Designing a nanobody against an acyl carrier protein

How can a binder grip a surface made largely of loops, where greasy side chains sit among charges and backbone groups that need polar partners? That is the problem posed by this site on an acyl carrier protein from Enterobacterales.

Target sequence: MVDKIEARIFELVAPYNGRSWLTFKKPILTGDSSLNHTMKMDEQEAMDLLDEIFTEFHLEHDALDFSTYFPGSKTQSKPLTINMLIESAKAGRWLY

Starting nanobody: QVQLQESGGGLVQPGGSLTLSCAASGYDFSKYNHGWFRQAPGKENEGVAAIIASDGTATYADSVKGRFTISRDNAKDTVYLRMNSLKPEDTAIYYCASGNGPVFSPKGTVYWGQGTQVTVSS

Co-folded model of the target and the binder:
């Protein structure tokens, strides 16, 4: 049986899945895929997508520390995975 | 006001050569990645070649490696695709595209040309 929340989050994410300039391929998205490392979304795209998801699932927008995942400088960043979004949507609050 | 205009397409015999040009305007050309994509009848749009803005690295689809060469002229805001050893399988509409992000995103700022037809037939 398909999880409705999971399916909806993949629907919202899919339009942001882009092709690599190096390989010309889109990654195949799973729950382990991340917005910042797998999909390599730019900051504005990521903010737009997160706003859409947080609005739809009534999550507090300030609960997510954006700089943890998109720190602006080229340093390590925590992956922002699709599973994190799914689990938080199911919980009704940002879990991470 | 962004414009990408392809030229150089046409009909050519198998084994022949063509050079495509894409004249760009309306943005800072040297800061954008540029690429060539193609779509044959009944097939999905596929990437052919790209040149990376930051270091000029060229990348190619496996099907065209060794036969096609992408290059750019930052002074003329133009990207080129030199196509040698053309095969009937190369028949397609060829599109120029540009973007300034690390991926070619459907939701991101990506500019497309109108396309130029390349037909490889005896």
């Amino acid at each position: 049986m398909v999880d409705k929340i999971e399916a909806r989050i993949f629907e919202l994410v899919a339009p942001y899945n882009g092709r690599s300039w190096l390989t010309f391929k889109k990654p195949i998205l799973t729950g382990d895929s991340s917005l910042n490392h797998t999909m390599k979304m730019d900051e504005q795209e990521a903010m737009d997508l997160l706003d859409e998801i947080f609005t739809e699932f009534h999550l507090e927008h300030d609960a997510l520390d954006f700089s943890t995942y998109f720190p602006g400088s080229k340093t390590q960043s925590k992956p922002l995975t699709i599973n994190m979004l799914i689990e938080s949507a199911k919980a009704g609050r940002w879990l991470y | 006001q962004v414009q990408l205009q392809e030229s150089g397409g046409g009909l050519v015999q198998p084994g022949g050569s063509l050079t495509l040009s894409c004249a760009a305007s309306g943005y800072d050309f040297s800061k954008y990645n540029h690429g060539w994509f193609r779509q044959a009848p009944g097939k999905e749009n596929e990437g052919v070649a790209a040149i990376i803005a930051s270091d000029g690295t060229a990348t190619y689809a496996d099907s065209v490696k060794g036969r096609f060469t992408i290059s750019r002229d930052n002074a003329k805001d133009t990207v080129y695709l030199r196509m040698n050893s053309l095969k009937p399988e190369d028949t397609a509409i060829y599109y120029c595209a540009s973007g300034n992000g690390p991926v070619f995103s459907p939701k991101g700022t990506v500019y497309w040309g109108q396309g130029t037809q390349v037909t490889v037939s005896s």

All structures and binding effects described here are computed, not measured. Residues are numbered sequentially along each chain, without an antibody numbering scheme. Mutations are always in the binder, and each variant is compared with the template, the best design so far.

The site combines the target's loop residues N17, G18, R19, W21, L22, F24 and M39 to D42 with its helical P15, Y16, Q44 and E45. The nanobody meets it with all three binding loops (CDRs) and part of its framework.

1. What happens when I52L in CDR2 is combined with V103T and T109R in CDR3? The score is about level, and the template stays. Leucine rests on the target's L22 as isoleucine does. Position 103 trades the target's K40 for R19, and the previously unengaged position 109 forms a salt bridge with the target's D48. The binder's F37 loses the target's R19, so gains and losses may cancel.

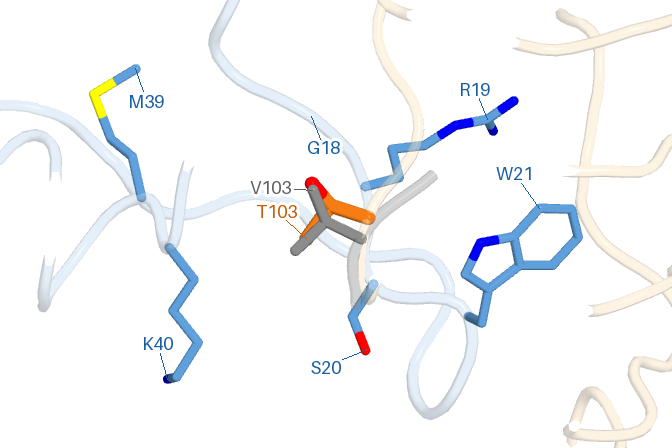
V103T near the target's G18, R19 and K40, with the old side chain gray, the new one orange and target residues blue. Here and below, any dashes link polar atoms that lie close in one sampled model; the discussion ignores those that don't recur across predictions.

2. How does CDR3 respond to G99M, V103D and F104Q? This variant is inferior by the score, with no reliable pose. In the template, V103 lies against the target's G18 and K40, and F104 against its R19 and W21. Making both polar may cost useful packing, although the methionine could also be responsible.

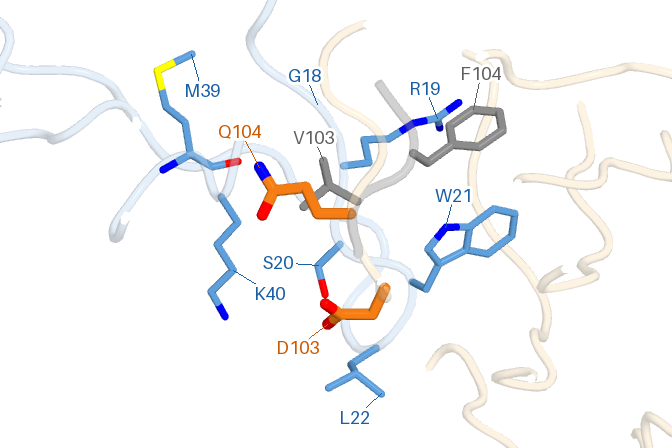
F104Q and V103D, laid onto the template's pose, near the target's G18, R19, W21 and K40.

3. Does K31R in CDR1 make a difference? The score hardly moves, so lysine stays. Neither side chain keeps a contact with the target, and both carry the same charge.

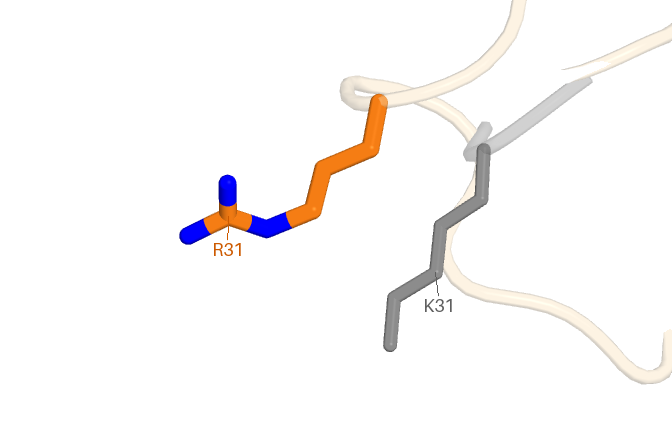
K31R, with no target residue close enough to be drawn.

4. What about S98D, at the base of CDR3? By the score it is inferior. Serine and aspartate both only graze the target's W21, so contacts do not explain the result. A charge may be awkward in this spot.

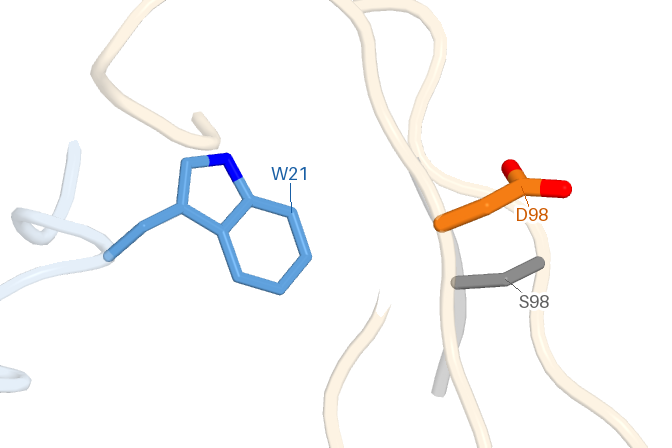
S98D beside the target's W21.

5. What do N33L and H34I in CDR1 do alongside P106T in CDR3? The combination is inferior by the score and yields no dependable pose. The template's N33 packs against the target's W21, which H34 just brushes, while P106 skims the target's P15, N17 and G18. Altered loop shapes are plausible, but no single mutation can be blamed.

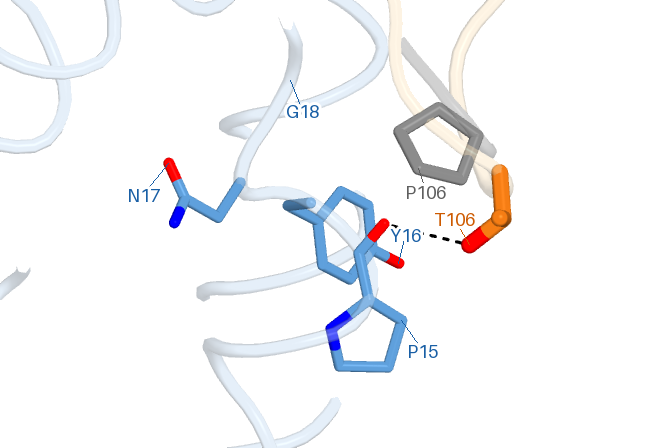
P106T near the target's P15, Y16, N17 and G18.

6. How do V103T and T109R fare without the change at 52? They roughly tie with the template and are set aside. T103 again meets the target's G18 and R19. This time R109 makes a backbone hydrogen bond to the target's E45 rather than a salt bridge, suggesting that its side chain has no settled partner.

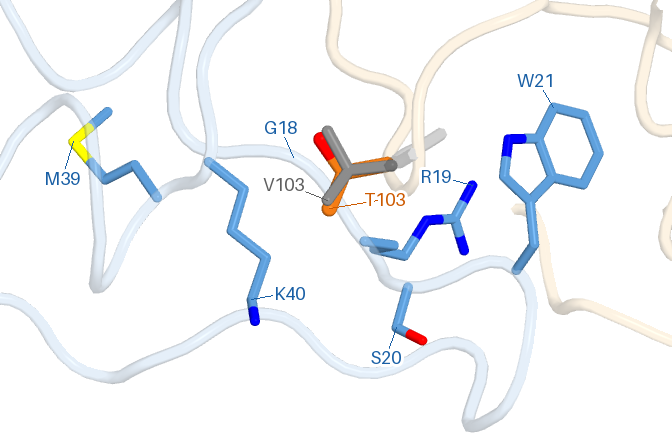
V103T near the target's G18, R19 and K40.

7. What follows from G35D in CDR1 with P106H in CDR3? The score rates the pair far inferior, and the pose is uncertain. G35 lies at the edge of the target's W21, where an aspartate might bury a charge. Histidine also removes proline's restraint on the loop, so either mutation could be the cause.

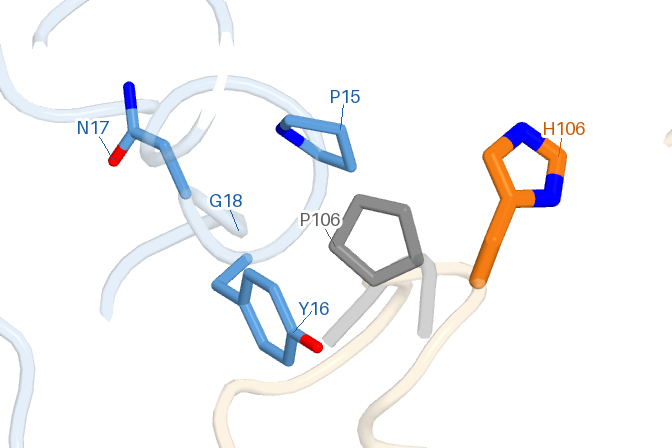
P106H near the target's P15, Y16, N17 and G18.

8. How do T59G, G99L and G101A work together? They are inferior by the score, with no trustworthy pose. Glycine at 59 gives up a side chain that hydrogen-bonds to the backbone of the target's W21 and touches its L22. Replacing the two CDR3 glycines may also disturb the backbone bond from G101 to that tryptophan.

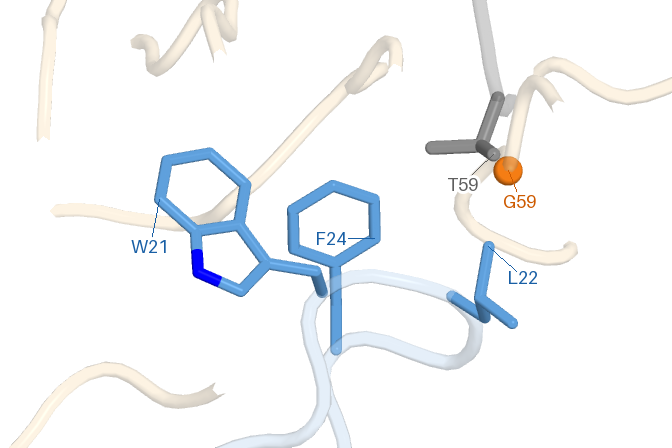
T59G near the target's W21, L22 and F24.

9. What is the effect of I52V with F104Y? The score is essentially unchanged, and the template stands. Valine still reaches the target's L22. Tyrosine preserves phenylalanine's contacts with the target's R19 and W21 and adds S20, but the framework's F37 and N45 let go of that arginine.

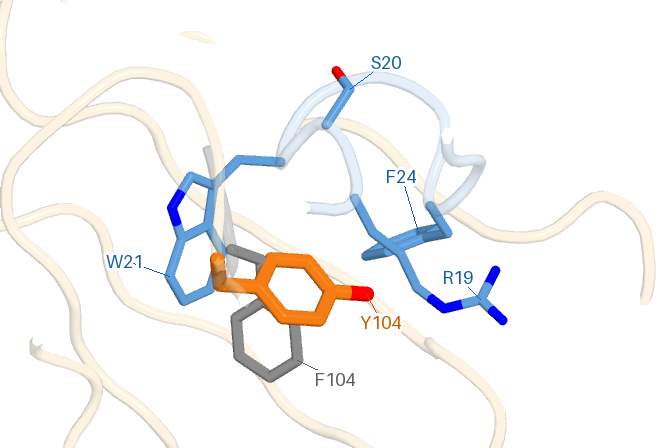
F104Y near the target's R19, S20 and W21.

10. What does G108S do in CDR3? It is far superior by the score and becomes the template. Glycine bonds to the target's E45 through its backbone, whereas serine uses its hydroxyl, a good partner for a carboxylate. The binder's S105 and T59 gain hydrogen bonds to the backbone of the target's P15 and L22 respectively, though its N45 loses a backbone bond to the target's R19. The serine may help seat the whole loop.

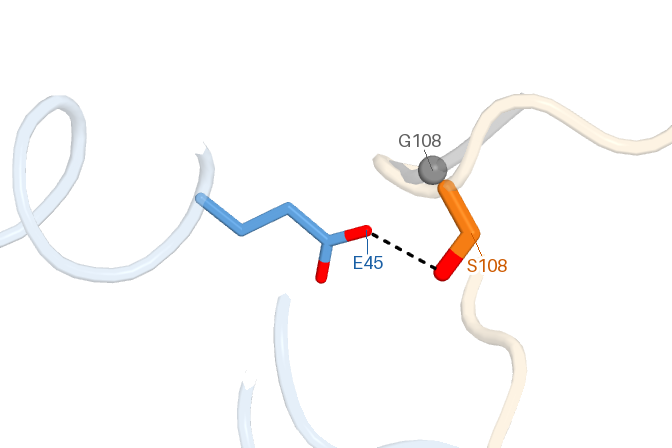
G108S beside the target's E45.

11. What comes of pairing A50F in CDR2 with S108V? This variant is far inferior by the score and lacks a convincing pose. A50 fits against the target's W21 and F24, where a phenyl ring may find no room. Valine also cannot supply serine's hydrogen bond to the target's E45, and the two effects cannot be separated.

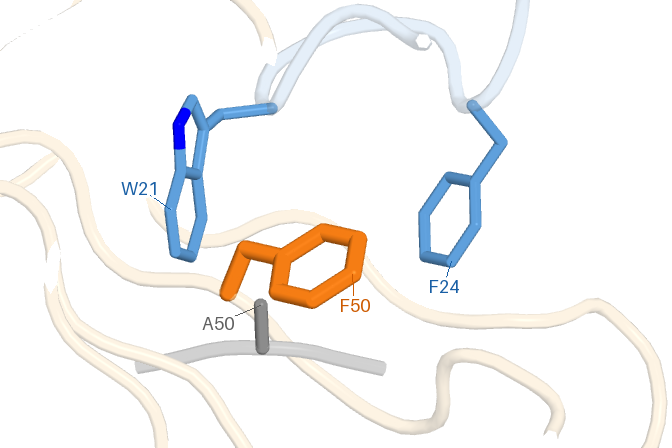
A50F near the target's W21 and F24.

12. Where do D28T in CDR1 and F104H in CDR3 lead? The score finds them superior, and both carry forward. Position 28 has no lasting contact either way. Histidine stays against the target's R19 but leaves W21, and the backbone pairing with that arginine passes from binder position 104 to V103. The binder's P102 moves from the target's W21 and K40 to G18, while the binder's N45 regains its backbone bond to the arginine. This shift of CDR3 may explain the gain, though neither mutation is tested alone.

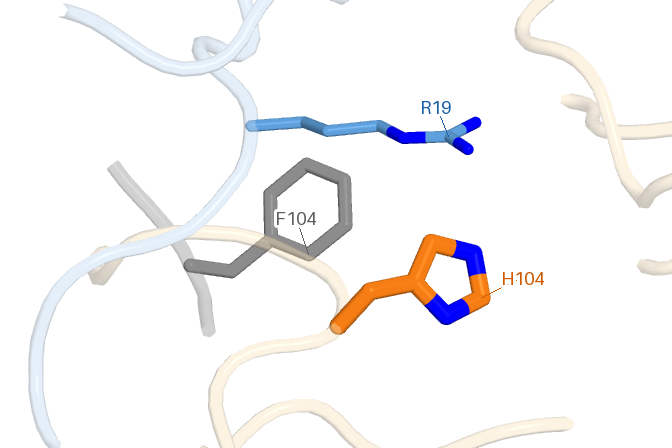
F104H beside the target's R19, with the old binder laid onto the new pose.

13. What does V103T do by itself in this template? It is far inferior by the score, so valine stays. Valine packs against the target's W21 and pairs backbones with R19. Threonine loses that pairing and lies against the target's G18 and R19, while the backbones of both T103 and the binder's P102 bond to the tryptophan. The loop seems to slip toward its earlier arrangement.

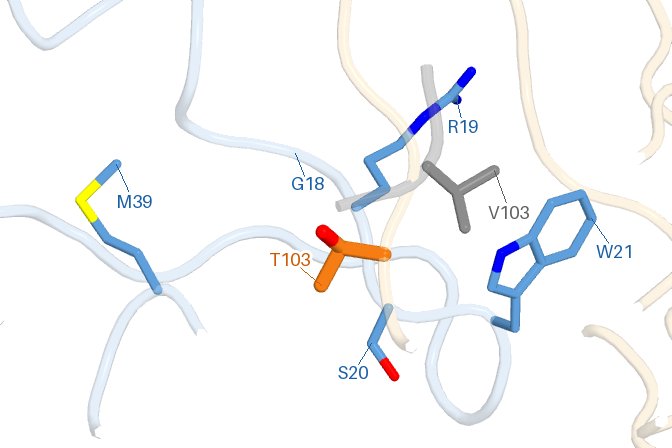
V103T near the target's G18, R19 and W21.

14. How do I52L, V103T and T109R, the mutations of variant 1, fare here? Now they are superior by the score, and all three enter the template. T103 keeps valine's contacts, and L52 touches the target's L22 but no longer W21. R109 gives up threonine's side-chain bond to the target's E45, keeps the backbone bond, packs along Q44 and E45, and forms a salt bridge with D42. That charge pair may hold the loop in place, but the arginine is not tested alone. Evidently the effect of T103 depends on its company.

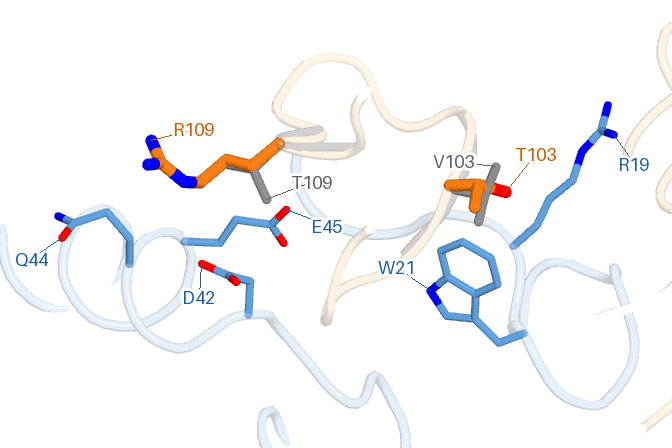
T109R and V103T near the target's R19, W21, D42, Q44 and E45.

15. What happens with P102Y in CDR3? The score places it far inferior to the template. Proline sits against the target's G18, whereas tyrosine packs against K40 and pairs backbones with W21. The binder's T103 loses its backbone pairing with the target's R19 and its packing against W21. As in variant 13, the loop appears to have slipped.

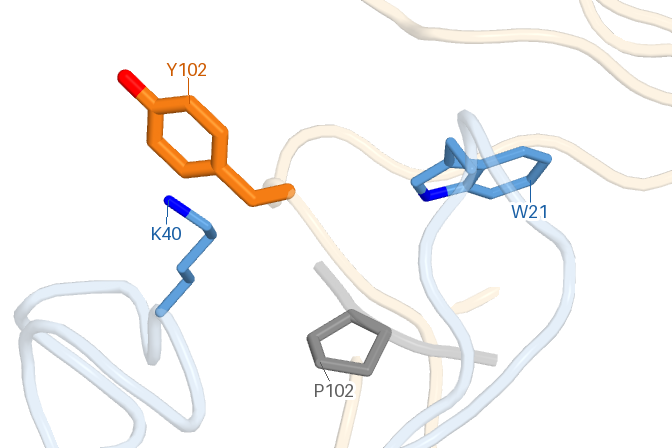
P102Y near the target's W21 and K40, with the old binder laid onto the new pose.

16. And G101Q, one position earlier? By the score, it is far inferior. Glutamine keeps the backbone bond to the target's W21 and adds packing and a hydrogen bond with D42. Yet the binder's P102 leaves the target's G18, and T103 loses the same contacts as in variant 15. The new contacts seem not to repay the disturbance to the loop.

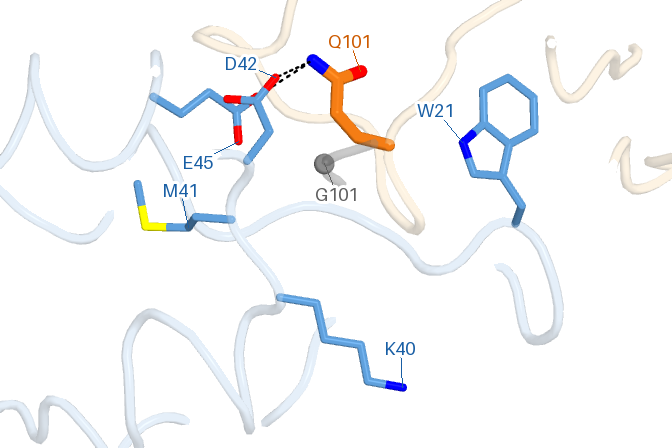
G101Q near the target's W21, K40 and D42.

17. What does L52N do in CDR2? It scores about the same, and leucine is kept. Asparagine loses the contact with the target's L22, which suggests that this peripheral packing contributes little.

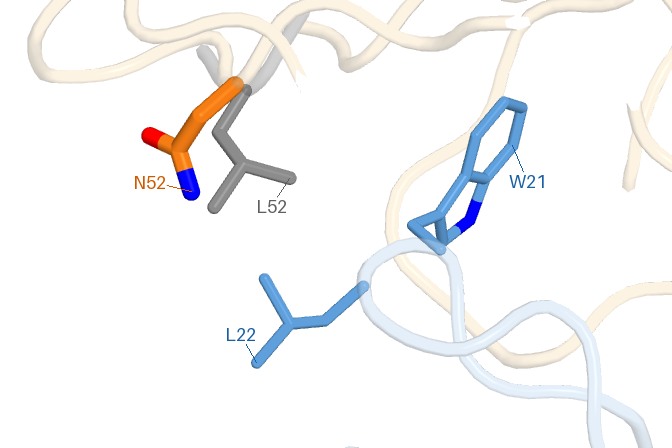
L52N near the target's W21 and L22.

The best design is variant 14, carrying D28T, I52L, V103T, F104H, G108S and T109R. It is far superior to the start by the score, and its interface is predicted with confidence.

Final sequence: QVQLQESGGGLVQPGGSLTLSCAASGYTFSKYNHGWFRQAPGKENEGVAAILASDGTATYADSVKGRFTISRDNAKDTVYLRMNSLKPEDTAIYYCASGNGPTHSPKSRVYWGQGTQVTVSS

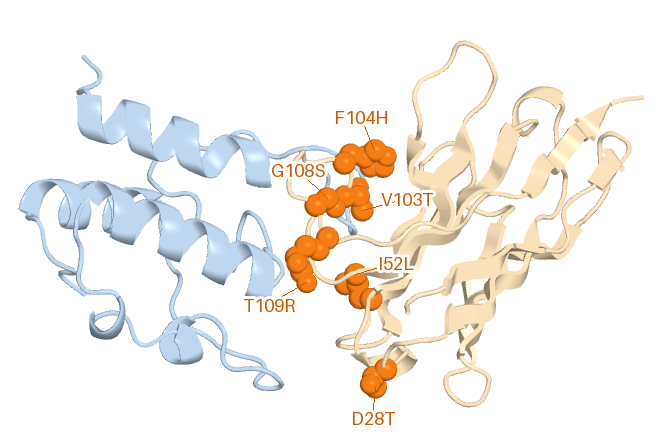
The final complex, with the target pale blue, the binder pale orange and side chains that differ from the start as orange spheres.

What, then, does this target want? The predictions favor a binder that surrounds the target's W21, using N33, F37, A50, T103 and V110 for packing and T59 and the G101 backbone for hydrogen bonds. They favor a CDR3 with glycine at 101 and proline at 102, in which position 103 pairs backbones with the target's R19 and H104 lies against it. The binder's S105, P106 and K107 cover the target's P15 and Y16.

Near the target's acidic D42 and E45, the predictions favor small, polar serine at 108 and positively charged arginine at 109. Serine brings the clearest single gain, although its bond to the target's E45 is not a steady feature of the final model. Binder positions 31 and 52 appear tolerant.

The predictions disfavor aspartate at 98, glutamine at 101, tyrosine at 102 and, once H104 is present, threonine at 103 without its accompanying mutations. Bulk at 50, charge at 35 and loss of P106 are suspect, but are tested only in combinations. Above all, they favor preserving the backbone pairing between position 103 and the target's R19 over adding contacts that displace it.